Side-chain swaps in a nanobody against a thioredoxin family protein

Target, a thioredoxin family protein from Pseudomonadota: MEIKVLGTGCAKCKATADLIAQVAAEAGKPVEIVKIEEMRQIVGYGVMTTPAVVVGEKVVHKGAVPSRDQVLVWLQEEA

Starting nanobody, numbered sequentially along the chain: QVQLQESGGGLVQPGGSLRLSCAASGSISKILAEGWYRQTPGNQRELVATIYFNGNAEYADSLKGRFTISRENAENTVYLQMNSLKPEDTAIYYCKYLIKIRRLHGRDYWGQGTQVTVSS

Modelled complex:
């Protein structure tokens, strides 16, 4: 599955991507993390705060590093 | 509405063993993870073990090898086998279930806590 992380390379943006990768590995769920760093693309999702997380076409999280439980919930979406 | 019932705690001598259990009942859709946490007075709850939907288990580094988490899917019950208990293991132990409630949304449920006391 694909999860997009929106942000311009901030520390919280990196921490978010790293957390998603870590939880995915622990749960045995393969994931492709796509970093969206161009501001025009970020605004195109209707997001004004970063980091933000997109699953499918839905913005599921913004403004902070997510919790491990939130990541686990997202990883259980259908393929 | 999901209800958790913990059992198996108590007083045990150092080097002893206990098996905690936590049965879930109610309107249970999909269980994403089950876990055990523990807490001593004045401190935050700390992770003991988690078992994920795929069966993988993770343990706190200091407890690896002494504690084993397992799951009985037919009964919606999670267990914690605690061996070689030490006084430092004295705490209130809580089970936790993470349950999917709708697309992209889950809810955590916590047991009431069961006291484990390791003392001579």
């Amino acid at each position: 599955m694909e999860i997009k992380v929106l942000g311009t390379g901030c520390a919280k943006c990196k921490a978010t991507a790293d957390l998603i990768a870590q939880v995915a590995a622990e749960a045995g769920k393969p994931v492709e993390i796509v970093k969206i760093e161009e501001m025009r693309q970020i605004v195109g999702y209707g997001v004004m705060t970063t980091p933000a997380v997109v699953v499918g076409e839905k913005v599921v999280h913004k403004g902070a590093v997510p919790s491990r439980d939130q990541v686990l919930v997202w990883l259980q979406e259908e393929a | 509405q999901v209800q958790l019932q913990e059992s198996g705690g108590g007083l045990v001598q150092p080097g002893g063993s206990l098996r905690l259990s936590c049965a879930a009942s109610g309107s249970i859709s999909k269980i994403l993870a089950e876990g055990w946490y523990r807490q001593t007075p004045g401190n935050q709850r700390e992770l003991v073990a988690t078992i994920y939907f795929n069966g993988n288990a993770e343990y706190a580094d200091s407890l690896k090898g002494r504690f084993t988490i397992s799951r009985e899917n037919a009964e919606n019950t999670v267990y914690l086998q605690m061996n070689s208990l030490k006084p430092e293991d004295t705490a209130i132990y809580y089970c936790k279930y993470l349950i999917k409630i709708r697309r992209l949304h889950g809810r955590d449920y916590w047991g009431q806590g069961t006291q484990v006391t390791v003392s001579s």

Every structure here, and every gain, loss or tie in binding, is computed rather than measured.

1. The first mutant is R102Y+L104G, in the binder's CDR3. R102 has no stable contact, while L104 lies against target K58, V60, W74 and E77. When you put both swaps in, predicted affinity falls, and the starting design remains the parent. The mutant cannot be placed reliably on the target. Losing leucine's hydrophobic bulk is a plausible cause, but the swaps are not separated here.

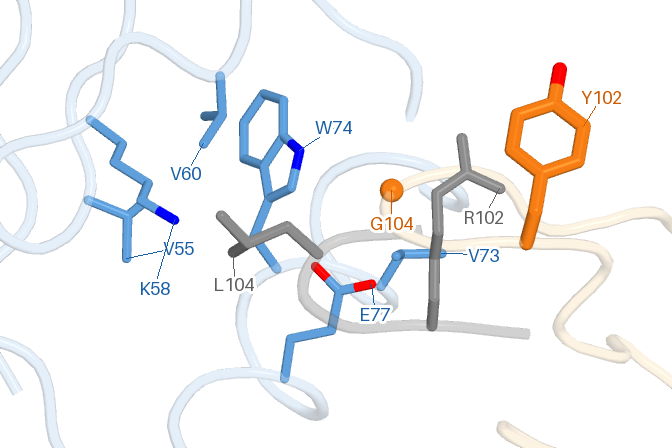
R102Y+L104G near target K58, V60, W74 and E77, with old side chains gray, new ones orange and target residues blue. These views use one predicted model apiece and draw its polar contacts as dashes; the text goes by what most predictions agree on, which may be fewer bonds.

2. Y52H+F53N changes CDR2. Y52 hydrogen-bonds to target E26 and touches A27 and L72; F53 meets A27, L72 and Q76. The pair is predicted to be about binding-neutral, so the parent stays. H52 still reaches E26 and L72, but N53 only grazes Q76. The thinner contacts do not explain the tie.

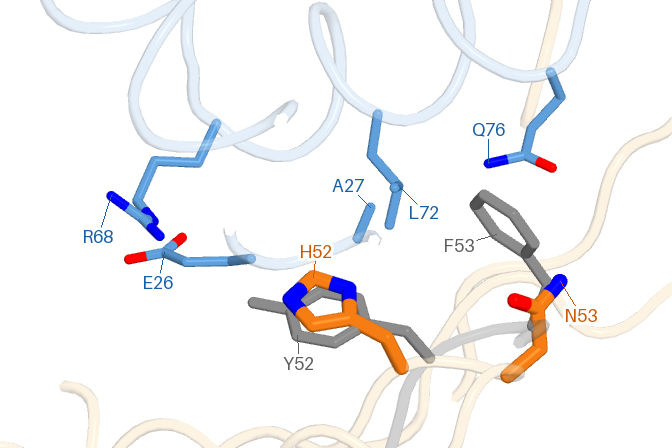
Y52H+F53N beside target E26, A27, L72 and Q76.

3. K30R+Y52D replaces a CDR1 lysine that hydrogen-bonds to target Q76, along with the tyrosine over E26, A27 and L72. This variant is modelled to bind worse and is dropped. Its pose is too uncertain to read contacts from. An aspartate might be repelled by E26, though K30R could also contribute.

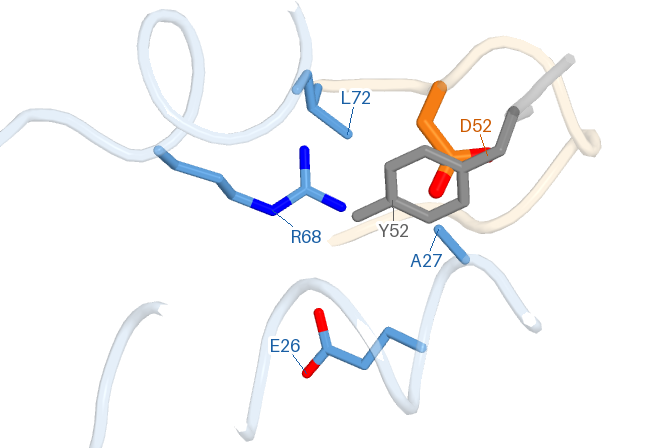
Y52D beside target E26, A27, R68 and L72.

4. R103H+G106F alters CDR3, where R103 forms a salt bridge with target E77 and G106 just brushes V73. With these swaps, the complex is expected to form less readily, and the parent is kept. No dependable pose emerges. Either the lost charge or a ring crowded into glycine's place could be responsible.

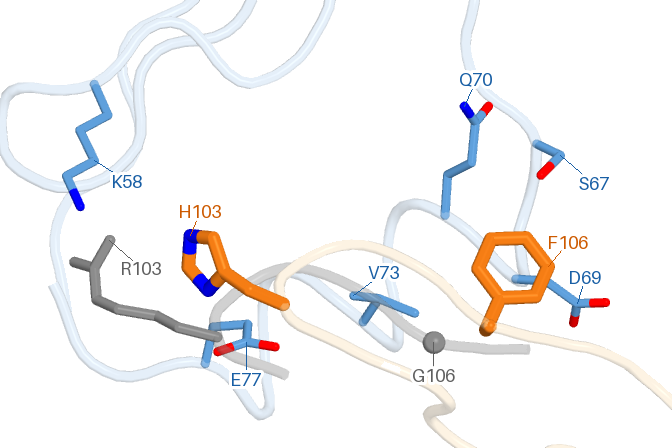
R103H+G106F near target D69, Q70, V73 and E77.

5. K96N replaces the CDR3 lysine that makes a salt bridge with target D69. It makes for a worse predicted binder and is discarded. The model finds no convincing placement. Asparagine is shorter and uncharged, so the loss of that salt bridge is the likely reason.

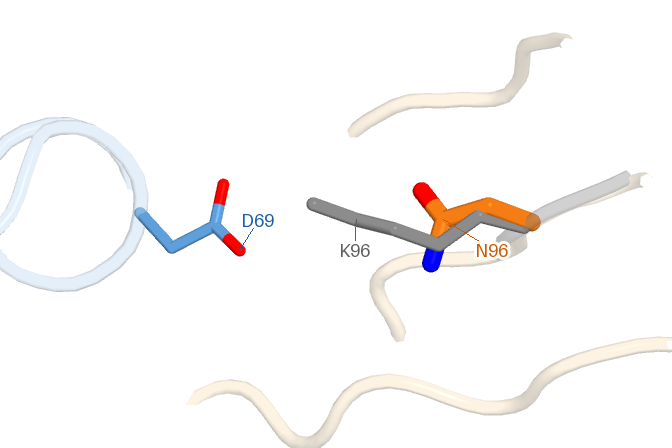
K96N and target D69, with the variant laid onto the parent's pose.

6. L32I+Y52F changes the CDR1 leucine resting on target V73 and Q76, and removes the hydroxyl from Y52, the hydrogen-bond partner of E26. Predicted affinity rises, and this mutant becomes the parent. I32 extends its contacts to L72, while F52 still covers E26, A27 and L72 without the hydrogen bond. Nonpolar fit against these helices may matter more than that bond, but neither swap can take the credit alone.

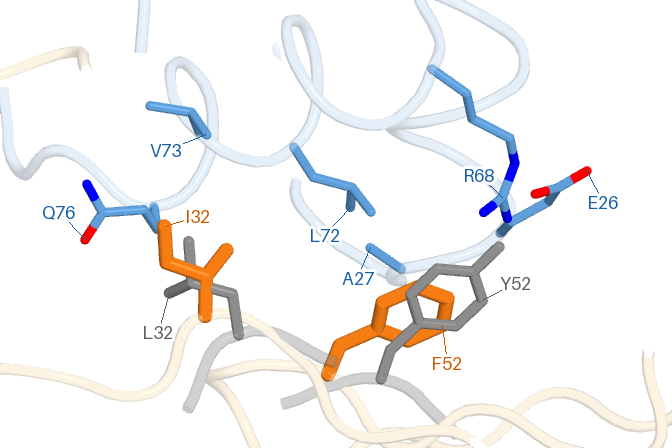
L32I+Y52F against target E26, A27, L72, V73 and Q76.

7. L104V shortens a side chain that now nestles among target V55, K58, V60, W74 and E77, with a backbone hydrogen bond to E77. The swap hinders binding in the model and is not kept. V104 touches only V60, and the backbone bond is gone. Valine seems too short to fill this largely hydrophobic site, and a regained salt bridge from binder R103 to E77 does not make up for it.

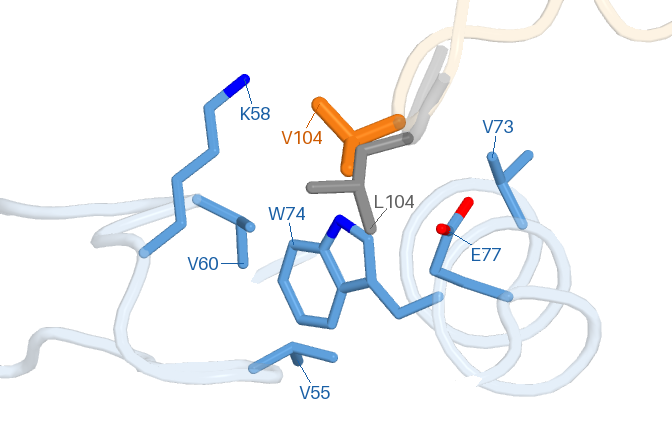
L104V among target V55, K58, V60, W74 and E77.

8. F52I exchanges the ring lying over target E26, A27 and L72 for a branched aliphatic chain. The variant is predicted to bind better and takes over as parent. I52 keeps A27 and L72 but leaves E26, while binder F53 and N54 return to A27. The smaller hydrophobic residue may let CDR2 settle more snugly against the helix.

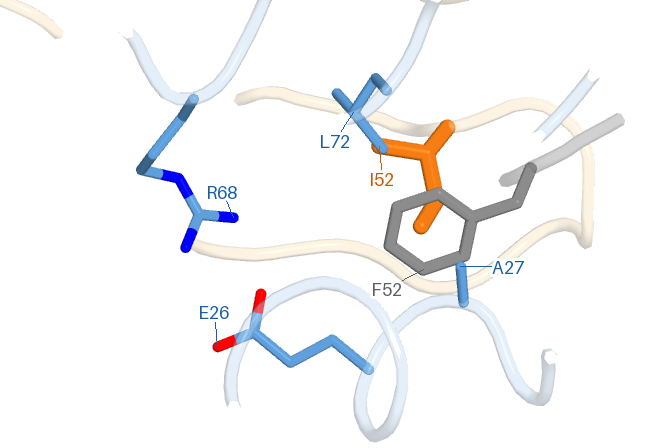
F52I beside target E26, A27 and L72.

9. K30Q+N56S swaps the lysine leaning on target Q76 and the CDR2 asparagine that hydrogen-bonds to the backbone of E26. The complex is expected to form less readily, so the parent stands. Q30 gains a hydrogen bond to Q76, but S56 hardly reaches E26. Serine may be too short to hold the backbone bond, although its effect is not isolated.

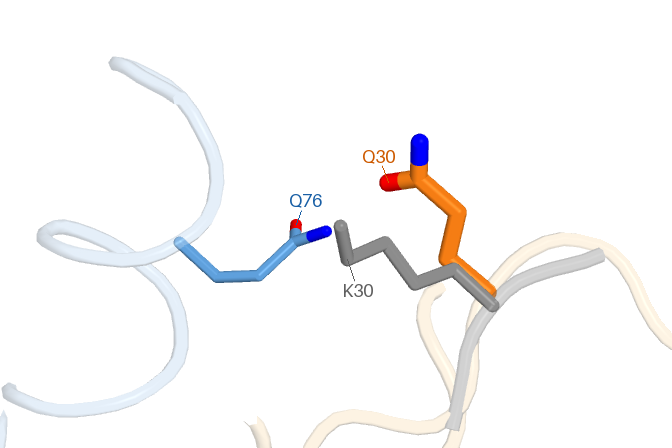
K30Q next to target Q76.

10. K30V replaces the same lysine against target Q76, this time alone. It makes for an essentially unchanged binder in the prediction, and the parent keeps its lysine. V30 also touches Q76, which suggests that this contact needs neither a positive charge nor a long side chain.

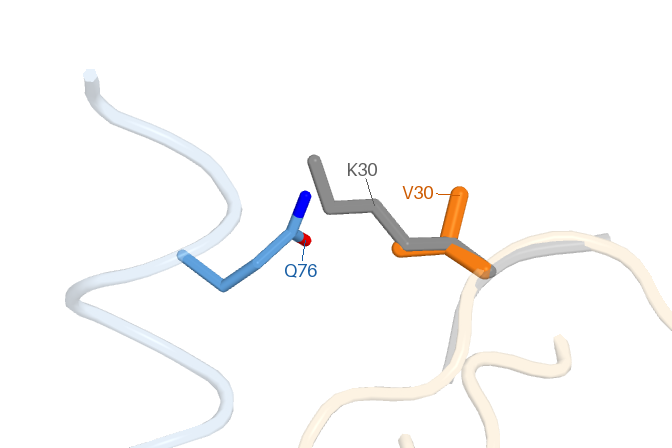
K30V next to target Q76.

11. E58I replaces a binder glutamate in CDR2 that sits close to the like charge of target E26. When you put it in, computed affinity rises, and the mutant is the new parent. I58 rests against E26; binder I52 also regains E26, and K30 hydrogen-bonds to Q76. Removing the repulsion probably lets the loop lie closer, with isoleucine covering the nonpolar stem of the target's glutamate.

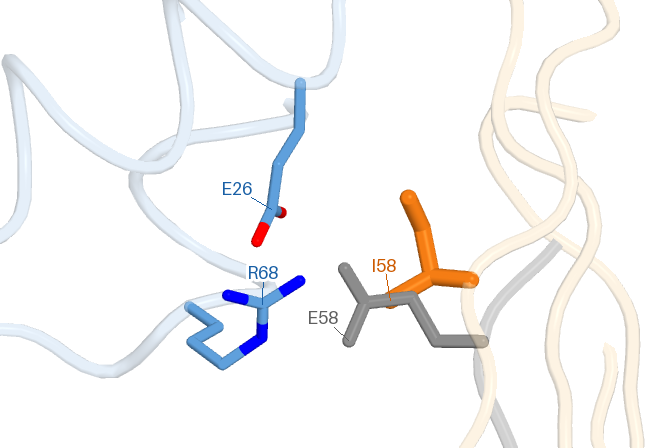
Binder swap E58I near target E26 and R68.

12. F53Y adds a hydroxyl to the ring that now spans target A27, K29, L72, L75 and Q76. This is predicted to hinder binding, and F53 stays. Y53 hydrogen-bonds to the backbone of L75 but otherwise touches only Q76. Accommodating the hydroxyl may pull the ring off its nonpolar bed. Since N53 was tolerated alongside H52 in an earlier parent, the cost may depend on the neighbors.

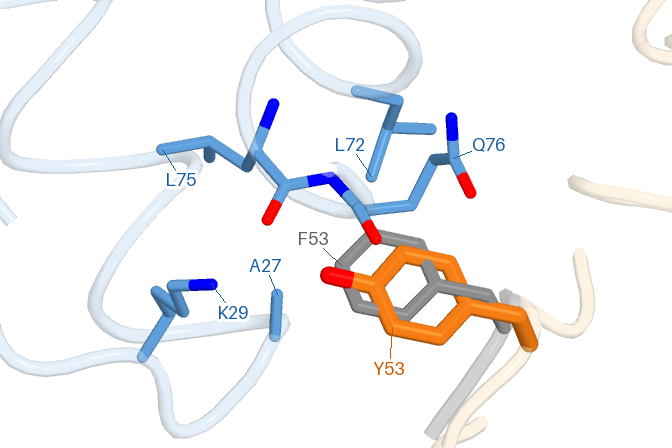
F53Y among target A27, K29, L72, L75 and Q76.

13. R103Q+G106F changes two binder residues that only skim the target, at E77 and V73 respectively. This variant is modelled to bind far worse and is set aside. Q103 touches E77 and F106 spreads over D69, Q70 and V73, but binder I32 loses V73 and Q76. The ring may displace CDR1 from the helix. Both mutants carrying G106F also lose R103, however, so the cause stays open.

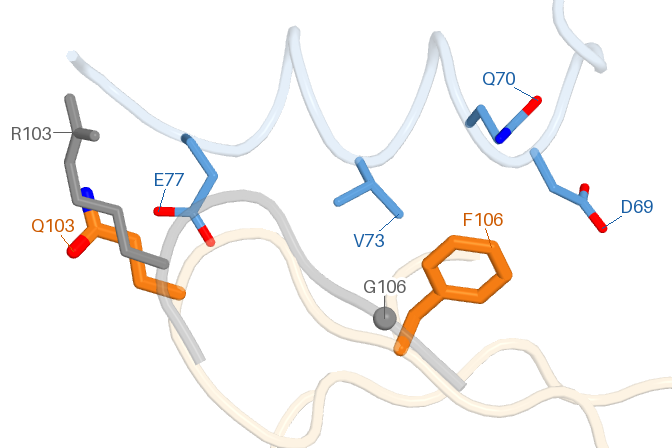
R103Q+G106F against target D69, Q70, V73 and E77.

14. L104G, now on its own, removes the side chain contacting target V55, V60, W74 and E77. The complex is expected to form far less readily, and the parent is retained. G104 keeps the backbone hydrogen bond to E77 but none of the side-chain contacts. The backbone bond appears unable to stand in for a filled hydrophobic site.

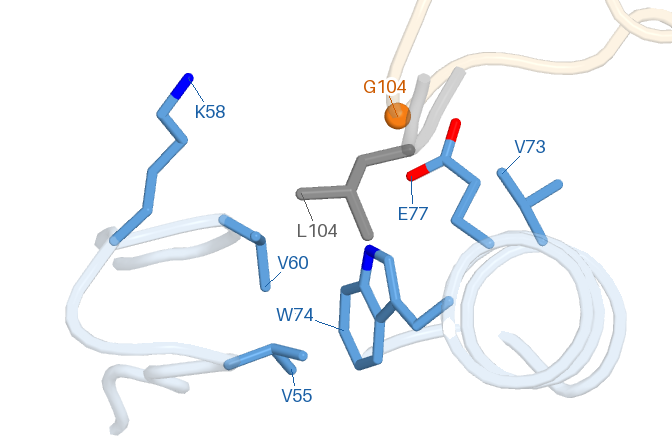
L104G among target V55, V60, W74 and E77.

15. N54K+D108E changes CDR2's N54, which touches target A27 and hydrogen-bonds to its backbone, and CDR3's D108, which lies near the like charge of target D69. The pair makes for a worse predicted binder and is not carried forward. K54 finds no lasting contact, and E108 remains close to D69. The mutant seems to give up a hydrogen bond without relieving the repulsion, though either swap could be at fault.

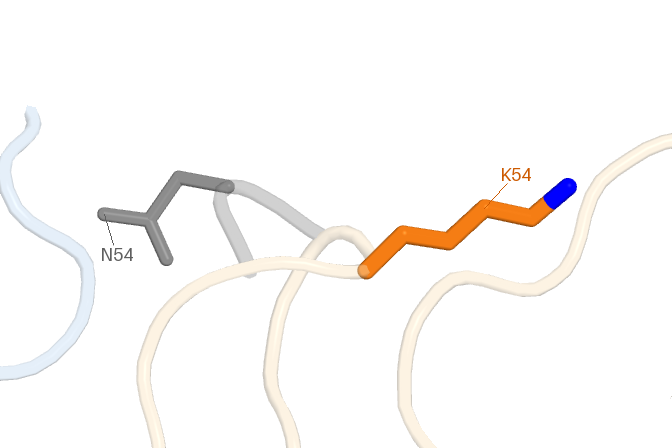
N54K, with the old binder laid onto the new pose and no target residue close enough to draw.

16. L104K puts a long, charged side chain in place of the leucine against target V55, V60, W74 and E77. Predicted affinity falls, and the leucine stays. K104 touches V60 and W74 and hydrogen-bonds to the W74 backbone, but loses V55 and E77; binder K100 also loses its salt bridge with E77. Together with the valine and glycine mutants, this suggests that the site wants both bulk and nonpolar character.

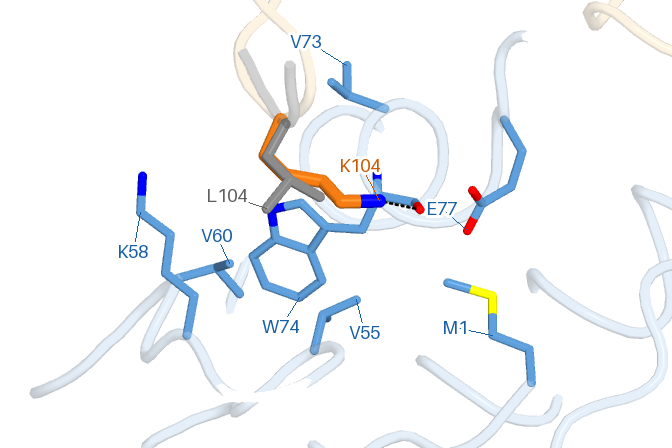
L104K among target V55, V60, W74 and E77.

The best design overall is the parent from mutant 11, carrying L32I+Y52I+E58I, with position 52 reached by way of phenylalanine. It is predicted to bind far better than the start, though confidence in its modelled interface is only moderate.

Final nanobody: QVQLQESGGGLVQPGGSLRLSCAASGSISKIIAEGWYRQTPGNQRELVATIIFNGNAIYADSLKGRFTISRENAENTVYLQMNSLKPEDTAIYYCKYLIKIRRLHGRDYWGQGTQVTVSS

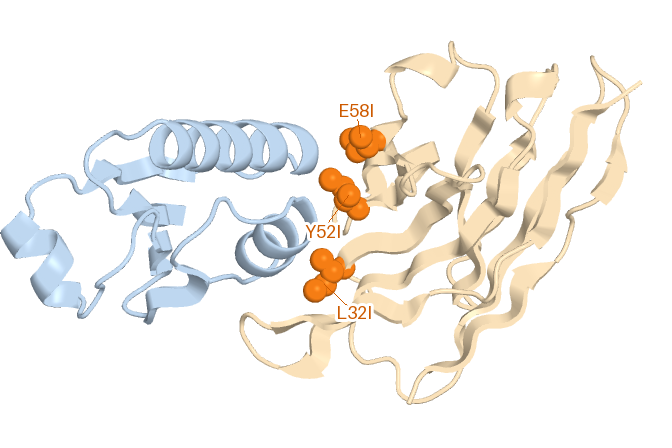
The final complex, with the target pale blue, the binder pale orange and the side chains that differ from the start as orange spheres.

For this target, the predictions favor hydrophobic side chains of the right size at two sites. Binder L104 fills the one formed by target V55, V60 and W74, and has the clearest support. Binder I32, I52, F53 and L98 cover the helical surface around target A27, L72, V73 and Q76, with isoleucine preferred to phenylalanine at 52. Beside target E26, binder position 58 does better with isoleucine than with an acid.

Around these sites, the predictions favor keeping binder K96 paired with target D69. They also lean toward keeping N54 and N56 on the backbone of target A27 and E26, although each was changed only within a pair. Binder K100 forms a salt bridge with target E77 but is untested, and position 30 accepts lysine or valine.

The predictions argue against shrinking or charging binder position 104, adding a hydroxyl at 53, or replacing K96 with asparagine. Less certainly, they discourage aspartate at 52 and a bulky ring at 106 combined with the loss of R103.